The target is a MurNAc-LAA domain-containing protein from Bacillales.

Target sequence: MSIKGIELHPGHWKNPGSGASSIINEVTEARRVTKRVYDILKAYKVPAAYFEDNTSSNQAQNLNTLVKHHNQDRDDLIVSVHFNASKGVTDSDIGTEVLYYNQETLAAKIAKAISDASGLKDRGAKQRTGLAVLSKTYEPAVLIEVCFVNSRSDVDKYRKHFEKICFAIAQTLAAHVGYTIKAAGSTSSTSTAPKKEEPTLASELYQPSNTAIKNSTRTVLNRLVQKDPGGIDPSWIKKLDEGTLTESDALGLIFVAIERGLIQGQKE

Starting binder sequence: NVSNSNMTPAQRERLQQLNFDIADLKESASSGSSESKEEREIRKRKLEQELIEFAATGSIDAMILLAEFYLDQQDQ

The predicted pose of the binder on its target:
Amino acid sequence: MSIKGIELHPGHWKNPGSGASSIINEVTEARRVTKRVYDILKAYKVPAAYFEDNTSSNQAQNLNTLVKHHNQDRDDLIVSVHFNASKGVTDSDIGTEVLYYNQETLAAKIAKAISDASGLKDRGAKQRTGLAVLSKTYEPAVLIEVCFVNSRSDVDKYRKHFEKICFAIAQTLAAHVGYTIKAAGSTSSTSTAPKKEEPTLASELYQPSNTAIKNSTRTVLNRLVQKDPGGIDPSWIKKLDEGTLTESDALGLIFVAIERGLIQGQKE
Amino acid sequence: NVSNSNMTPAQRERLQQLNFDIADLKESASSGSSESKEEREIRKRKLEQELIEFAATGSIDAMILLAEFYLDQQDQ
Repeated sequence: MSIKGIELHPGHWKNPGSGASSIINEVTEARRVTKRVYDILKAYKVPAAYFEDNTSSNQAQNLNTLVKHHNQDRDDLIVSVHFNASKGVTDSDIGTEVLYYNQETLAAKIAKAISDASGLKDRGAKQRTGLAVLSKTYEPAVLIEVCFVNSRSDVDKYRKHFEKICFAIAQTLAAHVGYTIKAAGSTSSTSTAPKKEEPTLASELYQPSNTAIKNSTRTVLNRLVQKDPGGIDPSWIKKLDEGTLTESDALGLIFVAIERGLIQGQKE
Repeated sequence: NVSNSNMTPAQRERLQQLNFDIADLKESASSGSSESKEEREIRKRKLEQELIEFAATGSIDAMILLAEFYLDQQDQ
């Protein structure tokens, strides 16, 4: 199994007249979700590409543009992001689903991950053999229907949990291509509720841009521990290595180090 | 948000270069470099200024690199 990348696109083409519109607009929201998922994958160094059709003026042109773009020589997973619709406006929970041609297991994992992150009903994986992005591409593909644009309950959950949904999608896609990423704060749900309920920087995990920066952070923390024995606890290094060191922790350690004279600036 | 997930590709490349420059500055102090003491001081001050400017944007990665830079100077 060779290393694979992920190619993402939001469904449809540039407004107006594209996609579904009700309480929310599908094209707008699909672009928000897809861009955020792409940004998360890039931040964690997962091979990913983003494509957005801004040139088509109808559905036939859009599908042809997407298929031509994705039928490159790369062995990538194709991910199309859409929102679903039914008639009228409803207060009923409808849910999330993922469409596939031959990627049932991945589709089911994505639908469950979105449901777990948001409380959206898990409608599961559904096979569709007539969708061009699924059937006419040479690479494996899934089509995510995040929620129903016409359900007040679905839209409320989607809006409330937007970041968690995007991270859950990114995490599931990354795992499929052999990369592990972890959400900020999700590993501390059993410790105390206060950490997850505080609207501060303390709730965001510090995620160094790459391994070299993580190593630099470890080196800095080791030096601080050595300069102030018994004052700066080595457990901060363990938190970094476990992925539980927060951005607030990192900032606080720097301020403490400066206040204690462990880090001194240079005169110009 | 000034988190790492908001950095542009250009900012990420600059951060990578600054991290490399810190290590290069440290190594050149102990090797047979042809760089004069004055040239080294100019390069050091320029690196410090770039790290300060990047850290001022709120980048925690840049703050960490700036801390490493200062610790390197204190430790030789």

All structures and changes in binding described here are computed predictions, not measurements.

The first step, p.Ser5Trp/p.Arg12Tyr/p.Asp61Met, is predicted to destabilize the complex. Neither the starting binder nor the variant can be placed reliably on the target, so the comparison is uncertain and no contact explains it. The starting design remains the incumbent.

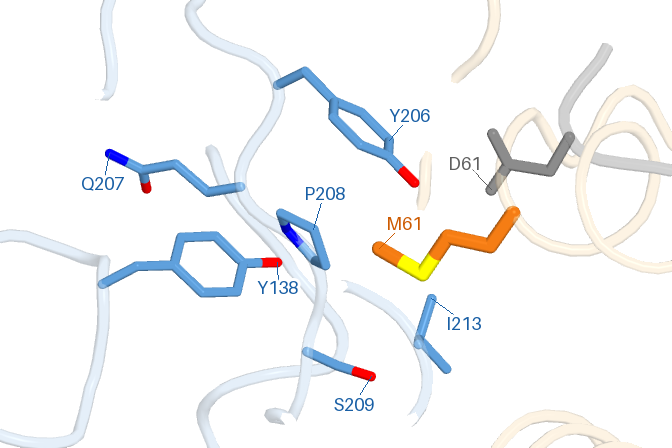
p.Asp61Met near target Tyr206, Ser209 and Ile213, with the old side chain in gray, the new one in orange and target residues in blue. Here and below, any dashes link polar atoms that lie close in one sampled model; the text goes by what most predictions agree on, which may be fewer bonds.

Next, p.Glu53Gln/p.Ile60Val/p.Met63Phe is predicted to stabilize the complex greatly and becomes the incumbent. The binder now has a well-defined position. In its third helix, Val60 lies against target Tyr206, Glu247 and Leu251, and Phe63 also rests on Leu251, while Gln53 in the second helix finds no consistent partner. A compact branched side chain and an aromatic ring may suit this largely nonpolar patch, although the contributions of the edits cannot be separated.

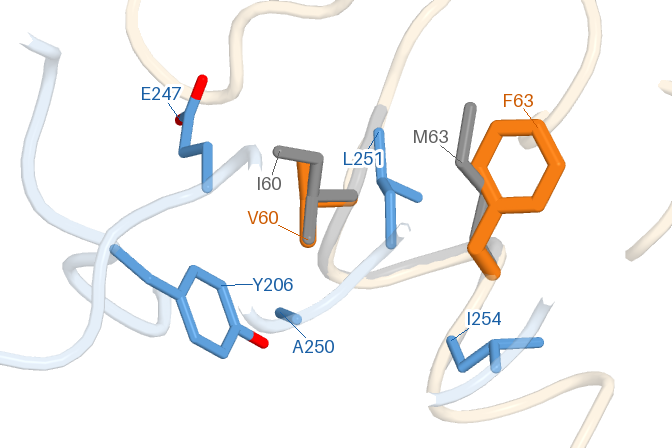
p.Ile60Val/p.Met63Phe beside target Tyr206, Glu247 and Leu251, with the old binder superimposed on the new pose.

With p.Ala10Glu/p.Gln16Asp/p.Asp72Asn, the predicted effect is destabilizing, and the incumbent stays. Binder position 10 makes no lasting contact in either form, and Asp16 keeps the hydrogen bond from Gln16 to target Asn210. In the third helix, neutral Asn72 reduces a salt bridge with target Arg223 to a hydrogen bond, and binder Asp75 loses its bridge to target Lys227. Weaker pairing with these basic residues may outweigh the new packing by binder Ala67.

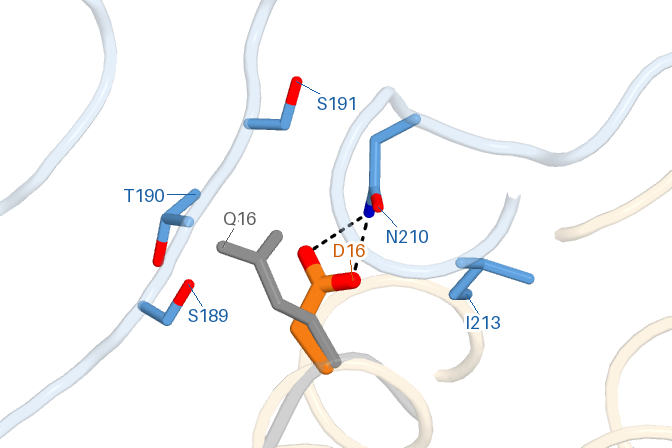
p.Gln16Asp near target Asn210 and Ile213, with the old binder superimposed on the new pose.

The step p.Arg12Lys/p.Glu41Arg/p.Ile52Leu/p.Ile64Val is predicted to stabilize the complex and is carried forward. Lys12 in the first helix settles against target Ser209, which Arg12 only grazed. Val64 keeps target Tyr206 and Thr217 but gives up Ile254, while binder Ala67 gains contact with target Val220. The smaller valine may let the third helix seat more closely. Binder positions 41 and 52 have no persistent target partner before or after.

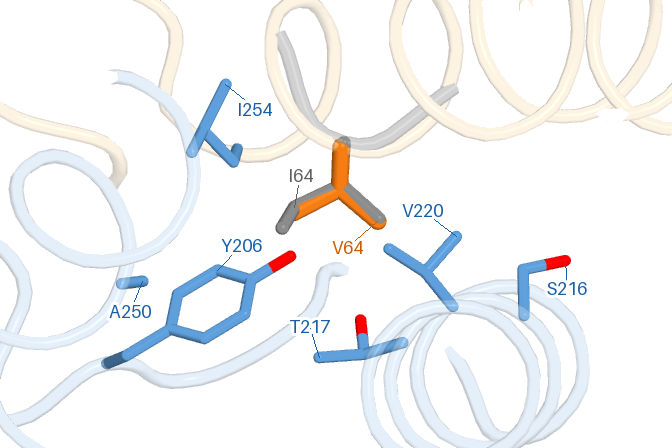
p.Ile64Val among target Tyr206, Thr217, Val220 and Ile254.

For p.Gln16Trp/p.Asn19Tyr/p.Glu48Tyr/p.Asp61Gly, a large destabilization is predicted, with no dependable placement of the binder, and the edits are dropped. Each replaces a hydrogen-bonding residue: in the incumbent, Gln16 bonds to target Asn210, Asn19 to Ser216, Glu48 to Gln266, and Asp61 to Tyr206 and Ser209. Bulky rings may fit these polar sites poorly, and glycine both removes the Asp61 carboxylate and tends to weaken a helix.

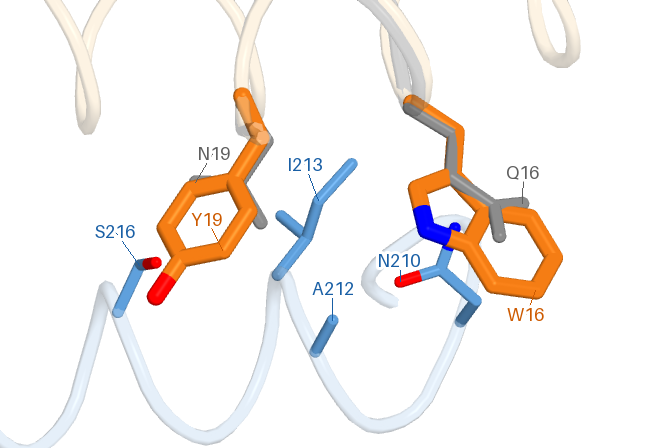
p.Gln16Trp/p.Asn19Tyr near target Asn210, Ile213 and Ser216, with the variant superimposed on the earlier pose.

The edits p.Asn4Gln/p.Gln11His/p.Thr57Ala are predicted to stabilize the complex, giving a new incumbent. In the binder's N-terminal loop, Gln4 keeps the hydrogen bond to the backbone of target Gln207 and exchanges a backbone bond to Glu247 for packing against Tyr206 and Glu247. Its extra methylene may help it lie along this surface. His11 and Ala57, like the residues they replace, show no stable target contact, though indirect effects remain possible.

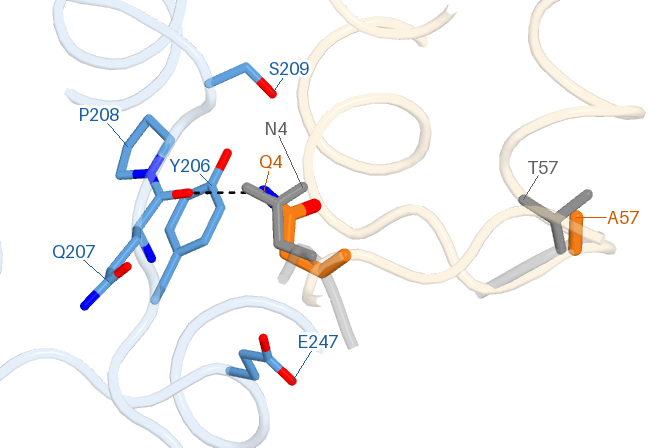
p.Asn4Gln/p.Thr57Ala with target Tyr206, Gln207 and Glu247, the old binder superimposed on the new pose.

Strong destabilization is predicted for p.Arg41Lys/p.Asp61Leu/p.Gln73Thr/p.Asp75Trp, which leaves the binding pose unresolved and is not kept. Binder Arg41 and Gln73 only brush the target in the incumbent, so the aspartates are the likelier cause. Leucine resembles Asp61 in shape but cannot reproduce its hydrogen bonds to target Tyr206 and Ser209. Tryptophan lacks the charge with which Asp75 pairs with target Arg223 and Lys227.

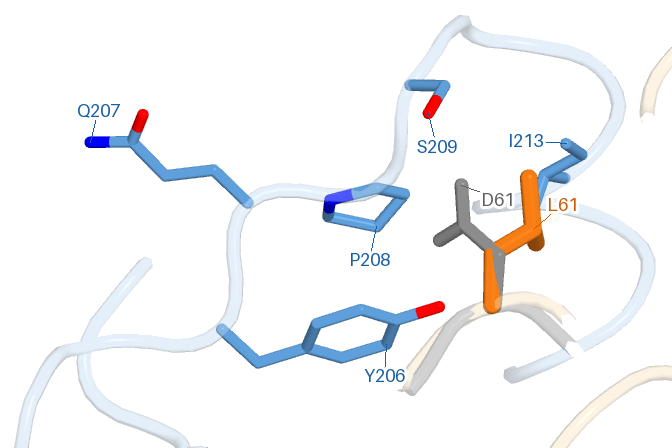
p.Asp61Leu near target Tyr206, Ser209 and Ile213, with the variant superimposed on the earlier pose.

On its own, p.Phe20Ile is predicted to destabilize the complex, so the incumbent is retained. Phe20, in the first helix, lies against target Asn64 and Val67, whereas isoleucine reaches only Val67. The lost contact does not by itself establish the cause, since a β-branched side chain may also sit less comfortably in this helix.

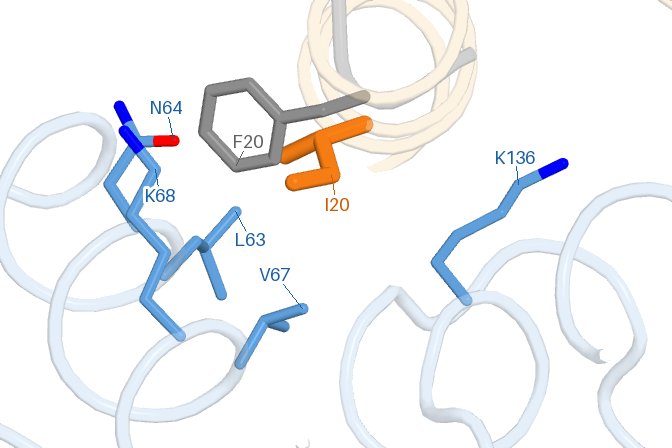
p.Phe20Ile near target Asn64, Val67 and Lys136.

The combination p.Ser5Glu/p.Ala23Val/p.Arg41Lys/p.Tyr70Ala is predicted to destabilize the complex and is set aside. Glu5 brings a negative charge close to target Glu204, and Val23 loses the contact of Ala23 with target Lys136. Ala70 hardly reaches target Ile263 and Gly265, which the tyrosine covered, while Lys41 remains peripheral. Repulsion and lost packing plausibly outweigh gains elsewhere, including a salt bridge from binder Lys44 to target Glu268.

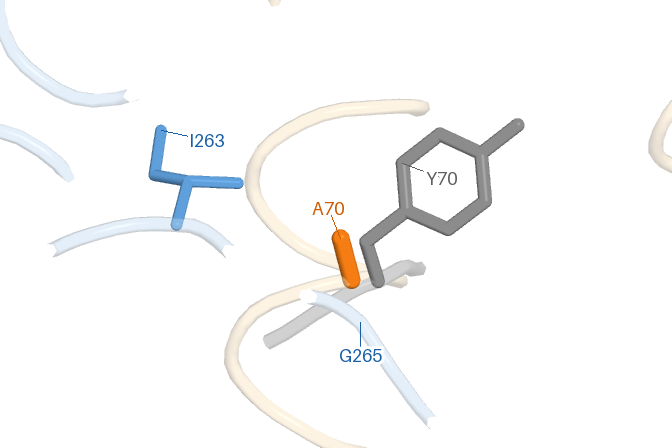
p.Tyr70Ala beside target Ile263 and Gly265, with the old binder superimposed on the new pose.

After p.Gln4Ser/p.Ala67Val/p.Leu71Tyr, the complex is predicted to be much less stable, no trustworthy pose emerges, and the incumbent stands. Binder Ala67 normally fits against target Val220 and Ile254, and Leu71 nestles among Val220, Arg223, Leu224, Lys227 and Ile263. Enlarging both residues on the same helical face may crowd the interface. Serine is also probably too short to preserve the contacts of binder Gln4.

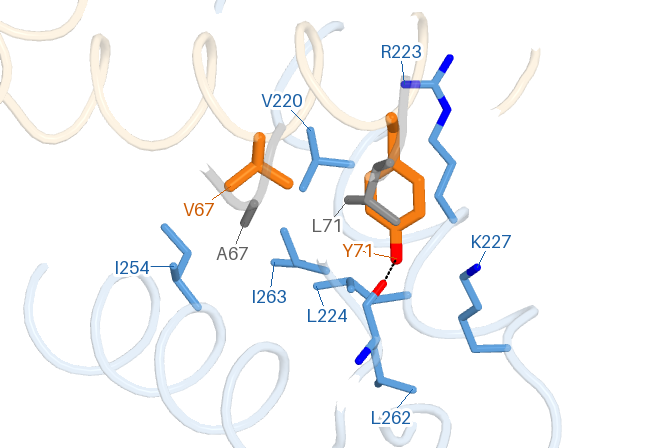
p.Leu71Tyr/p.Ala67Val among target Val220, Arg223, Leu224, Ile254 and Ile263.

The step p.Gln17Ala/p.Leu71Phe/p.Gln73Ser is predicted to destabilize the complex markedly and is discarded. Phe71 touches the same target residues as leucine, but its backbone no longer hydrogen-bonds to target Arg223. Ala17 and Ser73 lose only glancing contacts with target Lys68 and Gln266. These modest changes do not fully explain so large an effect, although this step and the tyrosine variant together suggest that a ring fits binder position 71 poorly.

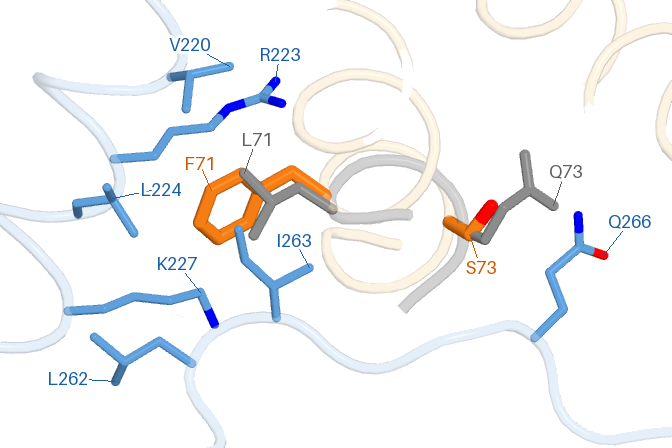
p.Leu71Phe/p.Gln73Ser near target Val220, Arg223, Leu224, Ile263 and Gln266.

The single edit p.Phe20Lys is predicted to stabilize the complex and becomes the incumbent. Lys20 gives up the packing on target Asn64 and Val67 and has no regular partner of its own. The binder shifts, and its N-terminal loop gains hydrogen bonds from the backbones of Asn6 and Met7 to target Asn102, and from Asn6 to target Gln103. The benefit therefore appears indirect, and lost packing alone is unlikely to explain the earlier isoleucine result.

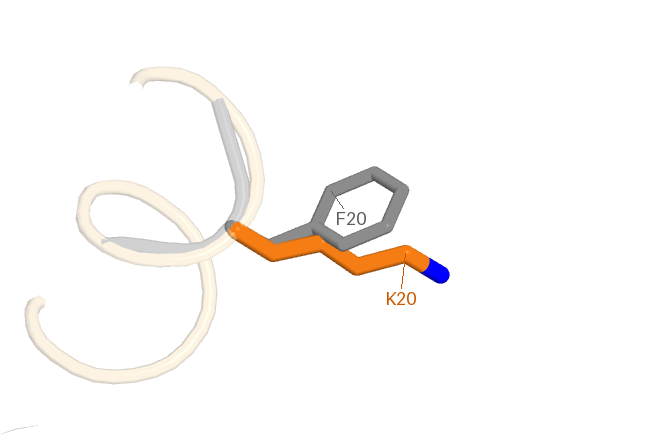
p.Phe20Lys, with the old binder superimposed on the new pose and no target residue near enough to draw.

A large predicted destabilization follows p.Asp61Asn/p.Leu71Lys/p.Gln74Asn, which is not adopted. The binder moves, and none of the edited residues holds on to the target. This removes the hydrogen bonds of Asp61, the nonpolar packing of Leu71, and the bonds from Gln74 to the backbones of target Leu262 and Gln264. New contacts from the second helix to target Lys136 and Tyr138 apparently cannot replace these third-helix anchors.

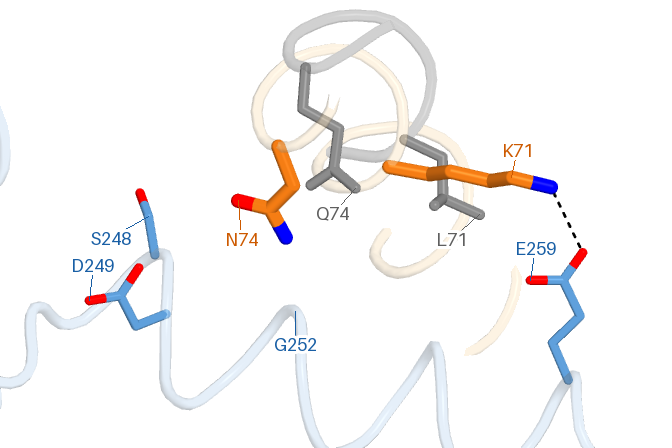
p.Leu71Lys/p.Gln74Asn with target Ser248, Asp249, Gly252 and Glu259, the old binder superimposed on the new pose.

Taken alone, p.Gly58Lys is predicted to destabilize the complex, leaving the incumbent in place. Gly58, in the loop between the second and third helices, only skims target Met1, and lysine gains no partner. Nearby, binder Glu50 loses its salt bridge to target Arg74, and binder Phe54 and Ala57 lose their packing on that arginine. Glycine may permit a turn that positions the second helix there.

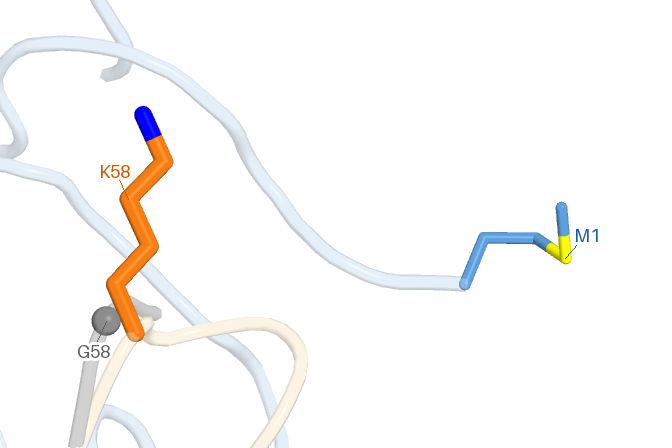
p.Gly58Lys near target Met1.

The edits p.Ala57Val/p.Gly58Gln/p.Tyr70Asp/p.Asp72Glu are predicted to destabilize the complex severely and are rejected. Val57 contacts target Tyr138 and Glu139 instead of Arg74, which Gln58 now touches. Asp70 keeps target Ile263 and adds hydrogen bonds to the backbones of Gln264 and Gly265. However, Glu72 fails to keep the salt bridge to target Arg223 despite its unchanged charge, and the bridge from binder Glu50 to target Arg74 again disappears. These lost ion pairs may contribute to the decline.

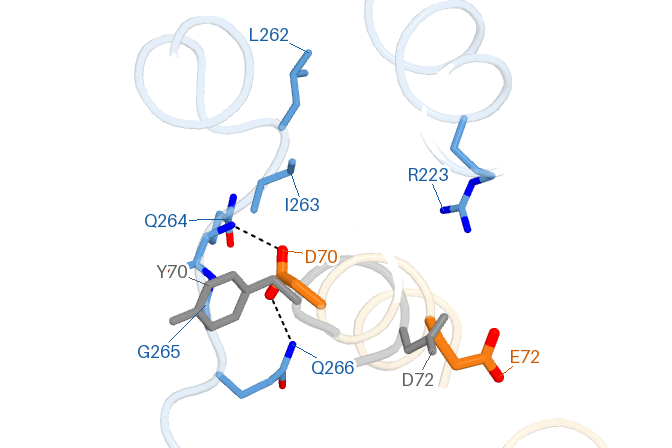
p.Tyr70Asp/p.Asp72Glu near target Arg223, Ile263, Gln264 and Gly265.

With p.Gln16Tyr/p.Glu50Pro/p.Val60Ile/p.Gln74Met, predicted stability is essentially unchanged, and the incumbent is kept. The pose shifts, Ile60 adds target His70 to its contacts, and binder Phe63 gains target Leu66 and Val67. Met74 replaces hydrogen bonds with packing along target Leu262 to Gln264, while Tyr16 remains marginal. Pro50 forfeits the salt bridge to target Arg74, and the N-terminal loop loses its bonds to target Asn102 and Gln103. Gains and losses may roughly cancel.

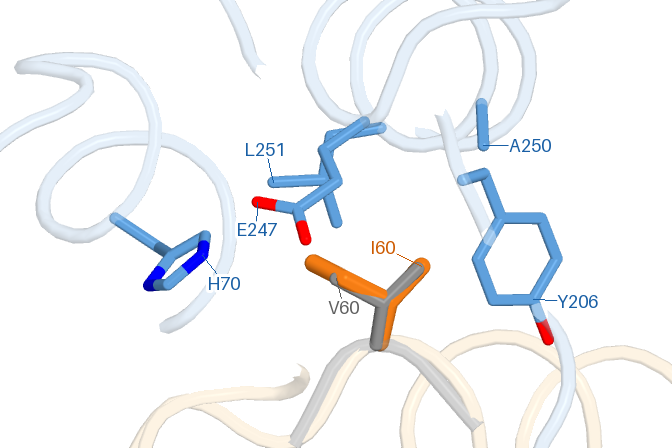
p.Val60Ile among target His70, Tyr206, Glu247 and Leu251, with the old binder superimposed on the new pose.

The edit p.Val2Met has no appreciable predicted effect on the complex and is not carried forward. Val2, near the binder's N-terminus, has no sustained contact, and the longer methionine only just reaches target Met1 and Glu247, probably too lightly to matter.

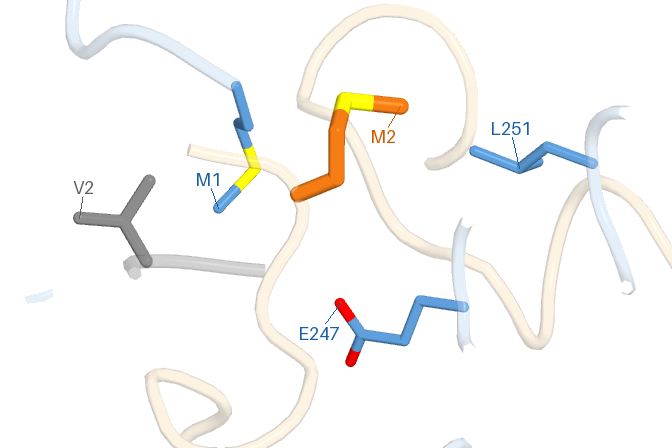
p.Val2Met near target Met1, Glu247 and Leu251, with the old binder superimposed on the new pose.

The best design overall is the incumbent established by p.Phe20Lys, which also carries p.Asn4Gln/p.Gln11His/p.Arg12Lys/p.Glu41Arg/p.Ile52Leu/p.Glu53Gln/p.Thr57Ala/p.Ile60Val/p.Met63Phe/p.Ile64Val. It is predicted to form a far more stable complex than the starting binder, with a well-defined interface.

Final binder sequence: NVSQSNMTPAHKERLQQLNKDIADLKESASSGSSESKEERRIRKRKLEQELLQFAAAGSVDAFVLLAEFYLDQQDQ

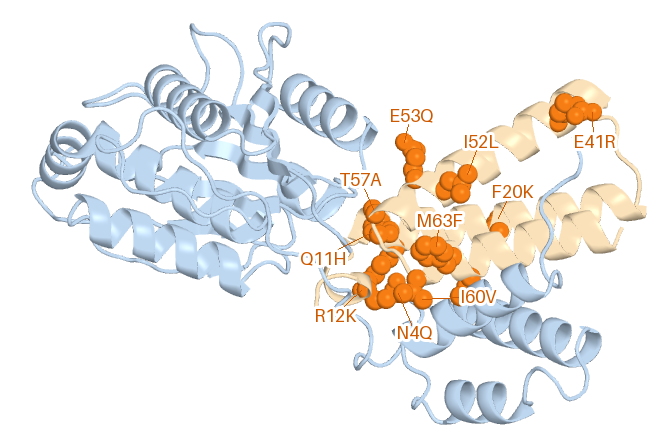
The whole final complex, with the target in pale blue, the binder in pale orange and side chains that differ from the start as orange spheres.

The predictions favor a binder whose third helix carries the interface on a closely fitted nonpolar face. Val60 and Val64 supply compact side chains against target Tyr206, and Phe63 supplies a ring against Leu251 and Phe255. Ala67 offers a small side chain at target Val220 and Ile254, Leu71 an aliphatic one between Val220, Leu224 and Ile263, and Tyr70 a broad cover for Ile263 and Gly265. Short acidic residues flank this face, with Asp61 hydrogen-bonding to target Tyr206 and Ser209, and Asp72 and Asp75 pairing with the basic patch of Arg223 and Lys227.

Beyond that helix, the predictions favor polar N-terminal residues, with Gln4 at target Gln207 and Asn6 at Asn102 and Gln103. They also favor lysine over phenylalanine or isoleucine at binder position 20, and glycine at 58, which appears to hold the second helix against target Arg74.

The changes to avoid, by these predictions, are replacing binder Asp61, Asp72 or Asp75, putting a ring or a charge at 71, enlarging 67, trimming 70, and placing an acid near target Glu204. Only the preferences at binder positions 20 and 58 rest on isolated edits, and the others are inferred from edits made together.